The starting design is a 73-residue minibinder that lays two helices across the β-strands of its target, a nuclear transport factor 2 family protein from Alishewanella.

Target sequence: MITALFDSIDTKDINAFANFLAEDVIFCFSNWPQVEGKANVKNAVNAFLQSIAGIEHQVLAYWQPDDMLICRGLVTYTRHDNTSLSVPFANTLQILDGKISDYRIFADISAL

Starting binder sequence: SPIRQLRRVITTLEDTLIDTIEERARKKRAEEAGEDPEENRREARQLFQLIAFLIQLIAQKERQLEELIRAQQ

A model of the two together, with the target as the first chain:
Amino acid sequence: MITALFDSIDTKDINAFANFLAEDVIFCFSNWPQVEGKANVKNAVNAFLQSIAGIEHQVLAYWQPDDMLICRGLVTYTRHDNTSLSVPFANTLQILDGKISDYRIFADISAL
Amino acid sequence: SPIRQLRRVITTLEDTLIDTIEERARKKRAEEAGEDPEENRREARQLFQLIAFLIQLIAQKERQLEELIRAQQ
């Protein structure tokens, strides 16, 4: 799941990304207000992906405690001026009925 | 060995990261349930800061580990 999920994001395939999500998914980036519902998350993620020229995830470790999937690694953002920012990240995914019901991202992209 | 010691440090930090993520998740669930919402929100924000610190420290230690491994090749 994680490899295919990040491939969908890193290729900006928003329909493939949305297919991982439950209809009532909760999405939260760091301490920002959460986004609720598959359509809203799809739109928010797509808007973010269009604001950057590229994104690449490198997963360095993952764990599956209970029904939670946790991963960490490095994410590299390419800005439209072709400069880049690489930061550590962690994701947590709650899986219900084979779909992501809760998706949380921990990363400091304040320098983006 | 220095490589084994550094790998143990990274594993310990990863265990702490997982525990911290799970603790934050408990605070967020309590907040959403209306249980002391301002306090649980504040604690969840503090735990987020610790998570961010831990992922940066782990990445730093991994760079050090890669350098040690490369130096032995």

Every structure and effect on binding described here is computed, not measured in a laboratory.

On the binder's first helix, Glu14 and Ile18 rest against the target's Trp63, and Glu14 forms a salt bridge with the target's Arg72. The binder's Ile21 meets the target's Ile70 and Thr92, while its Arg24 lies against the target's Phe106, close to the like charge of the target's Arg104.

On the second helix, Phe48, Ile51 and Ile55 gather around the target's Phe106, with Phe48 also reaching the target's Ser30–Asn31 loop. The binder's Ile55, Gln56 and Ala59 cover the target's Pro88. Its Ile58 leans on the target's Arg72, and its Glu62 pairs with that arginine's charge.

Each trial makes substitutions in the reference, the best binder so far, which at first is the starting design.

## Trial 1: positions 10 and 32

The first helix receives leucine in place of Ile10 and aspartate in place of Glu32. Ile10 only grazes the target's Arg72, and Glu32 has no lasting contact with the target.

The binder with these substitutions is predicted to bind less avidly than the reference, which stays. Neither new residue settles against the target, and the contacts do not explain the decline.

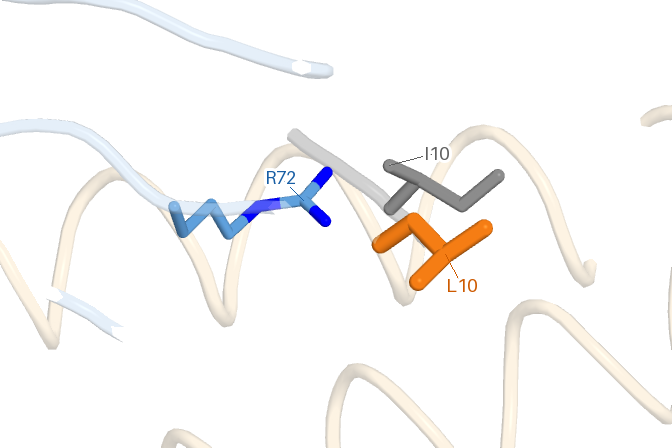
Leucine in place of Ile10 near the target's Arg72, with the old side chain in gray, the new one in orange and target residues in blue. Throughout, dashed lines are the polar contacts of just the one model drawn; the discussion ignores those that don't recur across predictions.

## Trial 2: position 25

Leucine goes in place of Ala25, a first-helix residue that makes no consistent contact with the target.

The prediction is that this renders the binder more potent, and it becomes the reference. Leu25 reaches the target's Met68 and Arg104, probably filling space that a methyl group cannot. Its neighbours adjust too: the binder's Ile21 meets the target's Phe106, and its Arg29 hydrogen-bonds to the target's Gln94. The binder's Arg24 moves clear of the target's Arg104 and hydrogen-bonds to the backbone of the target's Ser30.

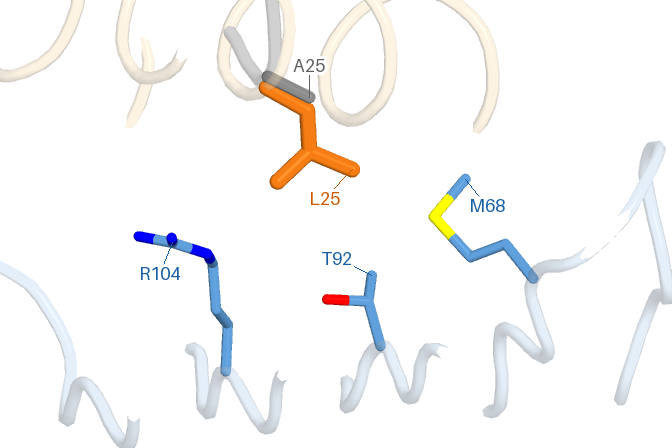
Leucine in place of Ala25, with the target's Met68, Thr92 and Arg104.

## Trial 3: positions 29, 32 and 44

This trial puts asparagine in place of Arg29, arginine in place of Glu32 and threonine in place of Ala44. Arg29 bonds with the target's Gln94 and Asp102, though near the like-charged Arg104. Glu32 now forms a salt bridge with that target arginine, and Ala44, on the second helix, brushes the target's Asn31.

Carrying all three, the binder is predicted to be greatly impaired, so the reference stands. None of the new residues holds a contact, and the binder's Arg24 returns toward the target's Arg104. Lost charge pairing is a plausible cause, though no single substitution can be blamed.

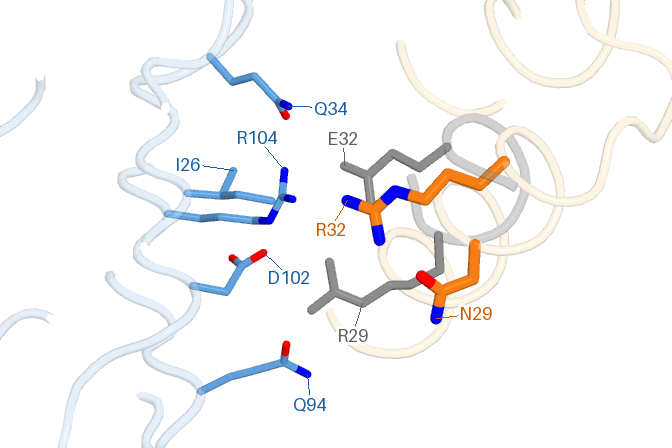
Asparagine in place of Arg29 and arginine in place of Glu32, with the target's Ile26, Gln34, Gln94, Asp102 and Arg104.

## Trial 4: position 48

Tyrosine goes in place of Phe48, whose ring lies against the target's Ser30, Asn31 and Phe106.

This binder is expected to bind less avidly than the reference and is set aside. Tyr48 keeps those contacts and adds a hydrogen bond to the target's Ser30. However, the binder's Arg24 and Arg45 lose the target's Asn31, and its Ile21 loses the target's Phe106. Accommodating the hydroxyl seems to cost the surroundings more than the new bond returns.

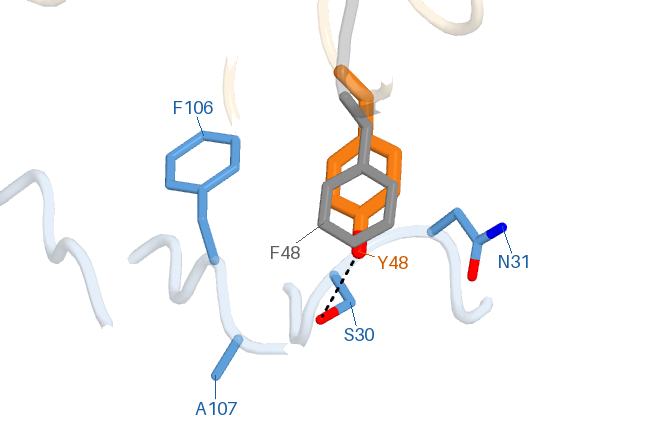
Tyrosine in place of Phe48, with the target's Ser30, Asn31, Phe106 and Ala107.

## Trial 5: positions 24 and 32

Here the binder has serine in place of Arg24 and arginine in place of Glu32. Arg24 hydrogen-bonds to the target's Ser30–Asn31 loop and rests on its Phe106, while Glu32 pairs with the target's Arg104.

As modelled, the pair renders the binder less potent, and the reference is kept. Ser24 hardly reaches the target's Phe106, and Arg32 merely skims the target's Ile26. The shortened side chain, the reversed charge or both may be responsible.

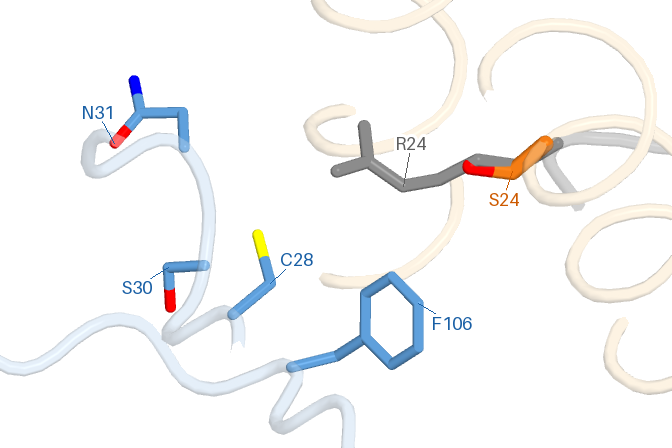
Serine in place of Arg24, with the target's Cys28, Ser30, Asn31 and Phe106.

## Trial 6: position 55

Valine goes in place of Ile55, which sits on the target's Pro88 and Phe89.

Carrying valine, the binder is impaired in predicted binding, and isoleucine stays. Val55 touches the same residues, but the binder's Arg24 loses its hydrogen bonds to the target's loop and its Ile21 leaves the target's Phe106. One carbon fewer probably fills this site less well, letting the helices settle differently.

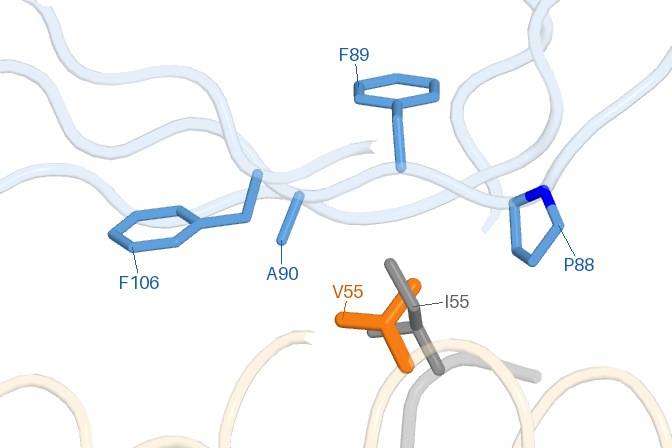
Valine in place of Ile55, with the target's Pro88, Phe89, Ala90 and Phe106.

## Trial 7: positions 14, 45 and 56

The substitutions are lysine in place of Glu14, glutamate in place of Arg45 and glycine in place of Gln56. Glu14 lies on the target's Trp63 and pairs with its Arg72. Arg45 touches the target's Asn31, and Gln56 the target's Pro88.

This binder is predicted to bind far less avidly than the reference and is dropped. It finds no reliable placement, so new contacts cannot be read. Lysine may repel the target's Arg72 and glycine may weaken the helix, but the trial does not separate the causes.

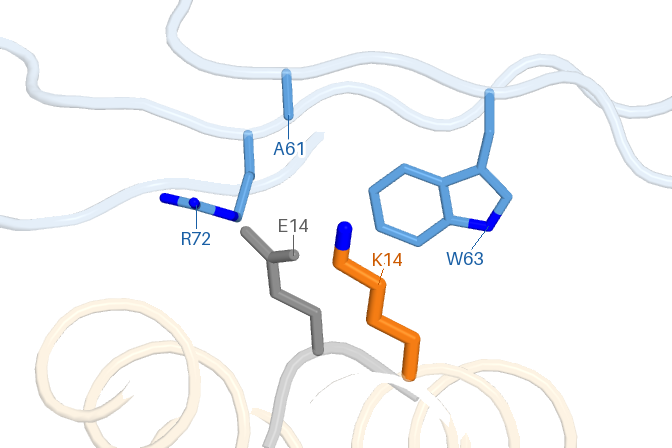
Lysine in place of Glu14, with the target's Ala61, Trp63 and Arg72.

## Trial 8: positions 17 and 48

Serine goes in place of Leu17, and leucine in place of Phe48. Leu17 has only a glancing contact with the target's Arg72, whereas Phe48 spans the target's Ser30, Asn31 and Phe106.

Together they render the binder far less potent in the prediction, and neither is kept. Its position on the target becomes uncertain. Leucine may be a poor stand-in for the flat ring, and serine may remove hydrophobic support between the binder's helices.

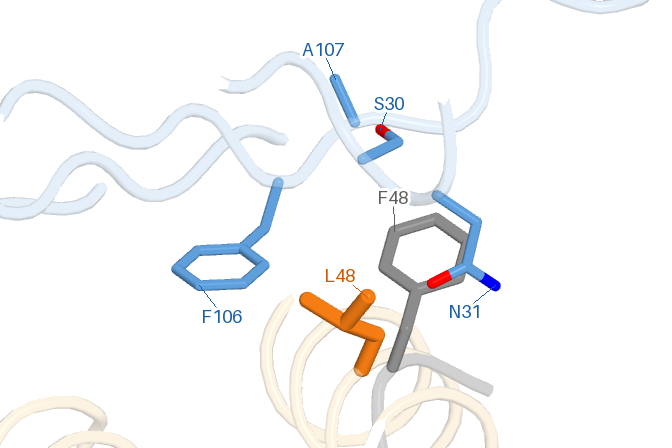
Leucine in place of Phe48, laid onto the reference's pose, with the target's Ser30, Asn31, Phe106 and Ala107.

## Trial 9: positions 17, 25 and 45

The binder takes glutamate in place of both Leu17 and Leu25, and asparagine in place of Arg45. The old residues respectively graze the target's Arg72, rest on its Met68 and Arg104, and touch its Asn31.

Carrying these, the binder is severely impaired in computed binding, and the reference remains. No dependable docking emerges. Although both glutamates would lie near target arginines, replacing leucine with a charge plausibly sacrifices more nonpolar contact than any salt bridge could repay.

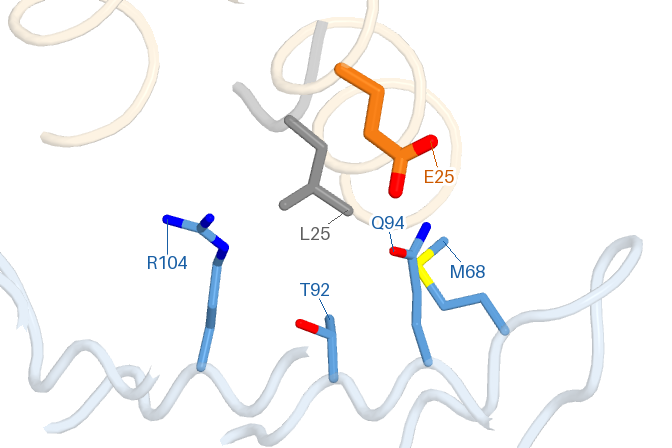
Glutamate in place of Leu25, laid onto the reference's pose, with the target's Met68, Thr92, Gln94 and Arg104.

## Trial 10: positions 14 and 52

Glutamine goes in place of Glu14, and leucine in place of Ala52. Glu14 contacts the target's Trp63 and forms a salt bridge with its Arg72. Ala52, on the second helix, has no regular partner on the target.

The binder with this pair is expected to bind more avidly and takes over as the reference. Gln14 keeps both contacts, with a hydrogen bond replacing the salt bridge, and Leu52 reaches the target's Phe106 and Ala107. The binder's Arg24 gives up its bonds to the target's loop, and its Ile21 leaves the target's Phe106. Added nonpolar contact from Leu52 is an attractive explanation, but neither substitution is tested alone.

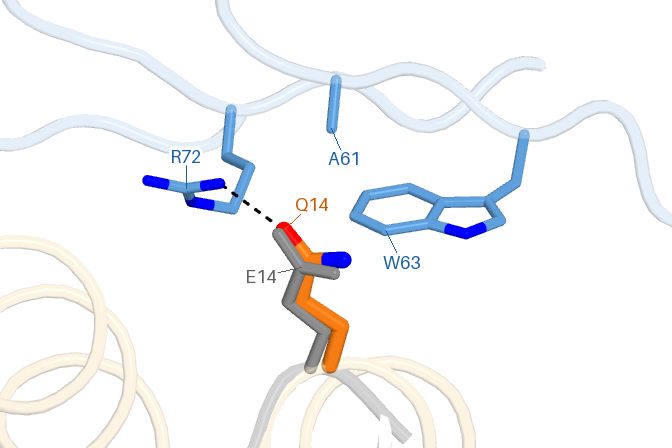
Glutamine in place of Glu14, with the target's Ala61, Trp63 and Arg72.

## Trial 11: positions 18 and 56

This trial puts leucine in place of Ile18, which lies on the target's Trp63 and Ile70, and arginine in place of Gln56, which touches the target's Pro88.

The pair leaves the binder about equally potent in the prediction, so the reference holds. Leu18 preserves the old contacts. Arg56 forms a salt bridge with the target's Asp108, but both it and the binder's Ala59 come away from the target's Pro88. The gain and the loss may cancel.

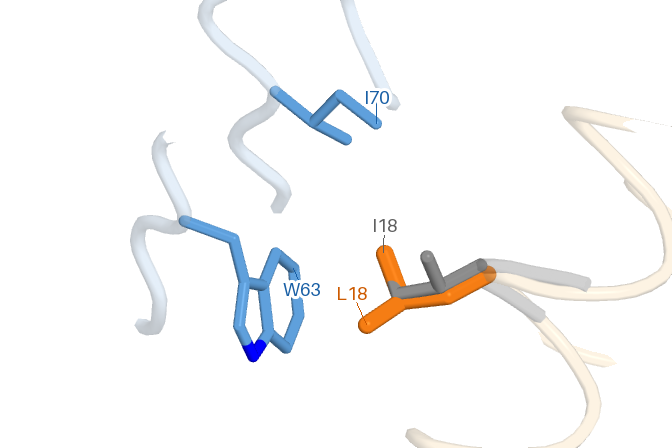
Leucine in place of Ile18, with the target's Trp63 and Ile70.

## Trial 12: position 55

Leucine goes in place of Ile55, which still rests on the target's Pro88 and Phe89.

Carrying leucine, the binder is essentially unchanged in predicted binding, and the reference is retained. Leu55 extends its contacts to the target's Arg72, Ala90 and Phe106. Elsewhere, the binder's Leu25 regains the target's Met68 while its Ile21 loses the target's Thr92. Either isomer appears to fill the site adequately, so touching more residues need not be an advantage.

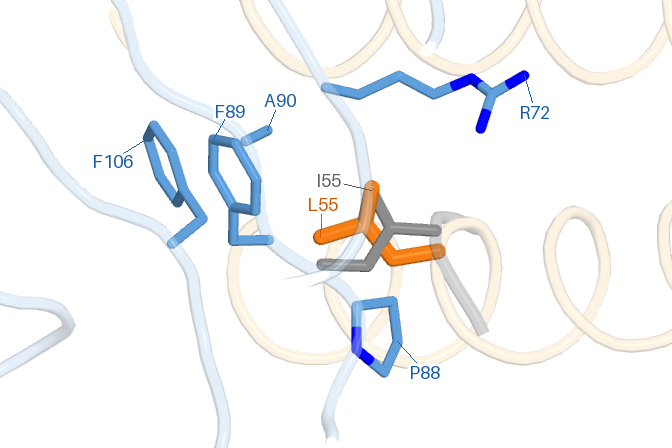
Leucine in place of Ile55, with the target's Arg72, Pro88, Phe89, Ala90 and Phe106.

## Trial 13: positions 18, 24 and 55

Leucine goes in place of both Ile18 and Ile55, with tyrosine in place of Arg24. Ile18 touches the target's Trp63 and Ile70, and Ile55 its Pro88 and Phe89. Arg24 now rests only on the target's Phe106.

This binder is predicted to bind more avidly, and all three substitutions pass into the new reference. The leucines sit as they do in trials 11 and 12, Tyr24 lies against the target's Phe106, and the binder's Glu32 pairs again with the target's Arg104.

Since the earlier trials with these leucines show little change, tyrosine is a likely contributor: it offers an aromatic partner and removes a positive charge near the target's Arg104. It is not tested alone, however, and the combination may matter.

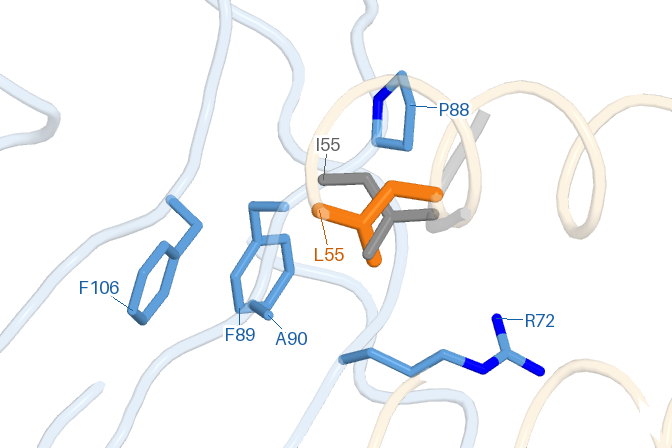
Leucine in place of Ile55 in this combination, with the target's Arg72, Pro88, Phe89, Ala90 and Phe106.

## Trial 14: position 21

Valine goes in place of Ile21, which lies against the target's Ile70.

As modelled, this leaves the binder about as potent as the reference, and isoleucine is kept. Val21 makes only light contact with the target's Ile70 and Thr92. Close packing here apparently contributes little in this design.

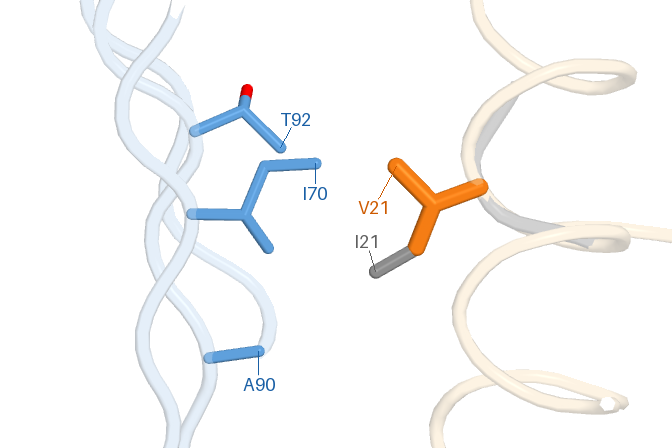
Valine in place of Ile21, with the target's Ile70, Ala90 and Thr92.

## Trial 15: position 62

Histidine goes in place of Glu62, the second helix's salt-bridge partner for the target's Arg72.

Carrying histidine, the binder is greatly impaired in predicted binding, and the reference stands. The binder shifts on the target, bringing His62 against the target's Cys28 and Asn31. The binder's Gln14 loses its packing against the target's Arg72, and its Glu32 parts from the target's Arg104. This single substitution suggests that the salt bridge helps fix the whole binder in position.

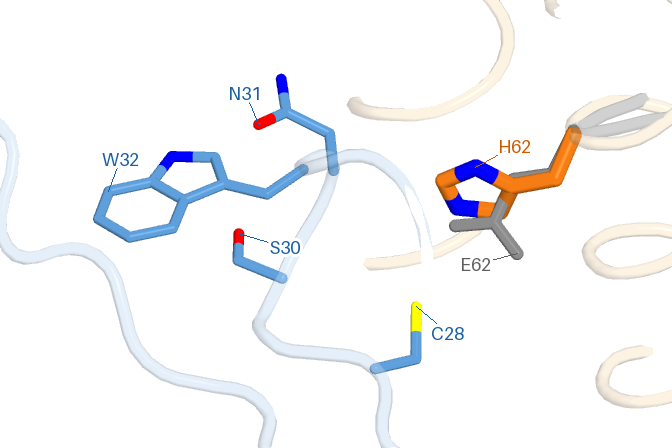
Histidine in place of Glu62, with the old binder laid onto the new pose beside the target's Cys28, Ser30, Asn31 and Trp32.

## Trial 16: positions 14 and 55

The substitutions are leucine in place of Gln14 and tryptophan in place of Leu55. Gln14 lies on the target's Trp63 and hydrogen-bonds to its Arg72. Leu55 nestles among the target's Arg72, Pro88, Phe89, Ala90 and Phe106.

This binder is expected to bind far less avidly than the reference and is discarded. No trustworthy arrangement is found. Tryptophan may be too bulky for its site, and leucine cannot supply glutamine's hydrogen bond; either could contribute.

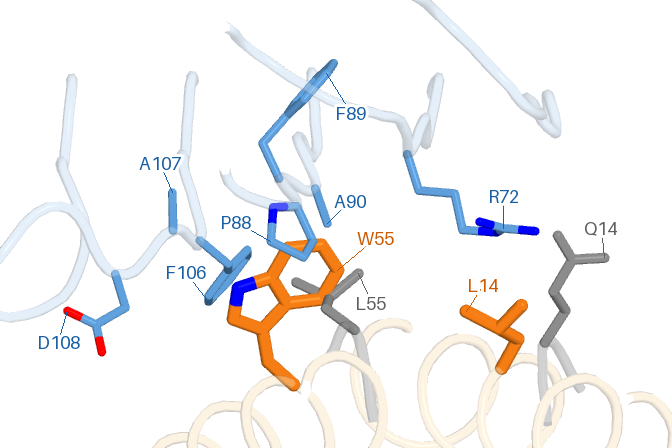
Tryptophan in place of Leu55 and leucine in place of Gln14, with the target's Arg72, Pro88, Phe89, Ala90, Phe106, Ala107 and Asp108.

## Trial 17: position 29

Lysine goes in place of Arg29, which by now only brushes the target's Met68 and Gln94.

The substitution leaves predicted potency about the same, and arginine stays. Lys29 has no persistent contact with the target. In this reference the position seems peripheral, with little to lose from an exchange that preserves charge.

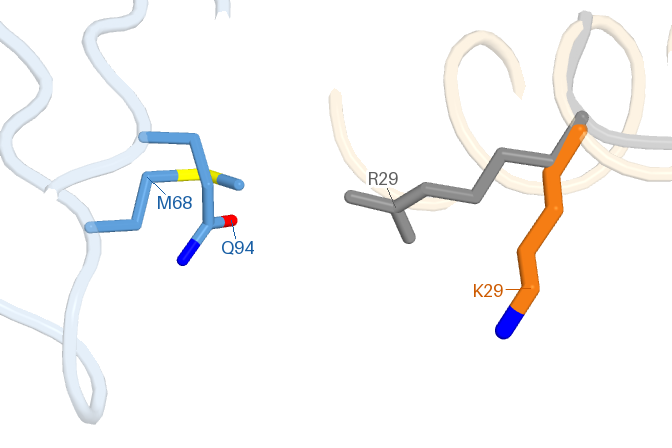
Lysine in place of Arg29, with the target's Met68 and Gln94.

## Trial 18: positions 32 and 62

Serine goes in place of Glu32, and glutamine in place of Glu62. These glutamates form salt bridges with the target's Arg104 and Arg72, respectively.

Carrying both substitutions, the binder is severely impaired in computed binding, so the glutamates remain. Ser32 loses touch with the target, and Gln62 only skims the target's Arg72. Glutamine has nearly the shape of glutamate, so this result, taken with trial 15, points to a need for charge at position 62. The share due to position 32 is unresolved.

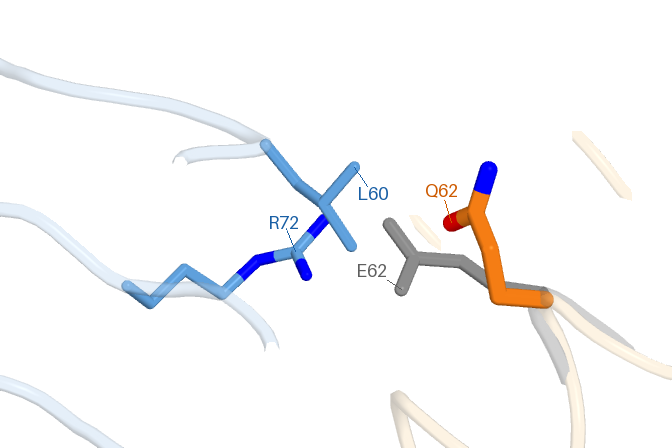
Glutamine in place of Glu62, with the target's Leu60 and Arg72.

## Trial 19: positions 10, 48 and 55

The binder takes arginine in place of Ile10, tyrosine in place of Phe48 and aspartate in place of Leu55. Ile10 grazes the target's Arg72, and Phe48 rests on the target's Ser30 and Phe106. Leu55 fills the space between the target's Arg72, Phe106 and Pro88–Ala90 stretch.

This binder is predicted to bind far less avidly, and the reference is kept. It has no well-defined placement. Aspartate would bury a charge in a largely nonpolar site, arginine may repel the target's Arg72, and tyrosine is unfavorable alone in trial 4. All three may play a part.

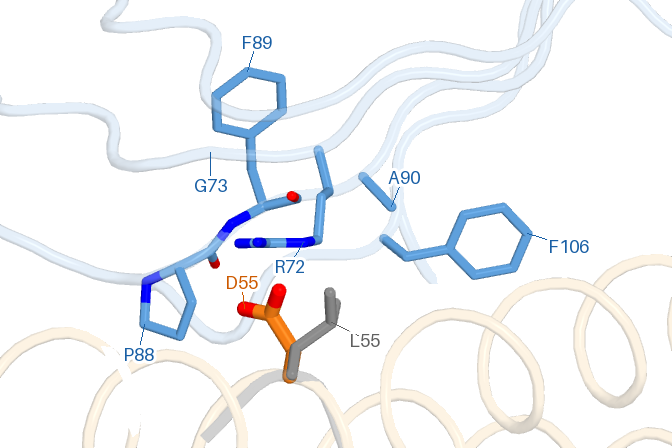
Aspartate in place of Leu55, laid onto the reference's pose, with the target's Arg72, Gly73, Pro88, Phe89, Ala90 and Phe106.

## The final design

The best design overall is the one from trial 13. It differs from the start by Gln14, Leu18, Tyr24, Leu25, Leu52 and Leu55. Its predicted binding is far stronger than the starting design's, and its interface is modelled with confidence.

Final binder sequence: SPIRQLRRVITTLQDTLLDTIEEYLRKKRAEEAGEDPEENRREARQLFQLILFLLQLIAQKERQLEELIRAQQ

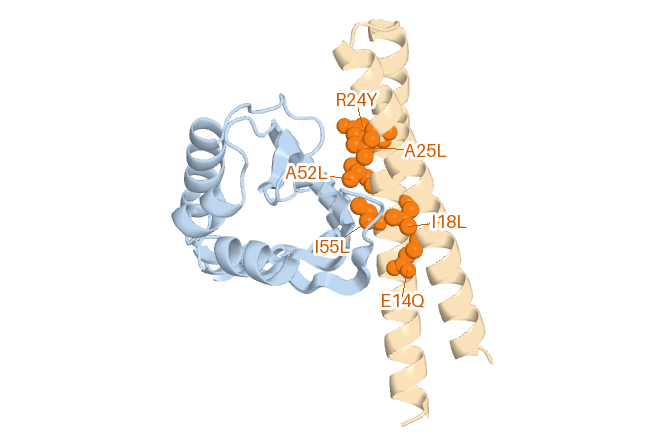
The whole final complex, with the target in pale blue, the binder in pale orange and the side chains that differ from the start as orange spheres.

## What this target wants

The predictions favor nonpolar cover around the target's Phe106, supplied by the binder's Tyr24, Phe48, Ile51, Leu52 and Leu55. Position 48 does best with phenylalanine among the residues tried. Position 55 suits leucine or isoleucine, while valine falls short. On the first helix, leucine at 25, reaching the target's Met68, is the clearest single gain, and either leucine or isoleucine at 18 covers the target's Trp63 and Ile70.

Around this nonpolar centre, the predictions favor partners for the target's arginines. The target's Arg72 is best met by glutamate at binder position 62 and a hydrogen-bond acceptor at 14, which need not be charged. Glutamate at 32 complements the target's Arg104, though its contribution is never isolated. Binder positions 21 and 29 tolerate conservative changes.

The predictions argue most directly against removing Glu62, shrinking position 55 or adding a hydroxyl at 48. On the weaker evidence of combined substitutions, they also disfavor positive charges facing the target's arginines, polar replacements for the binder's Leu17 and Leu25, and a bulky or charged side chain at position 55.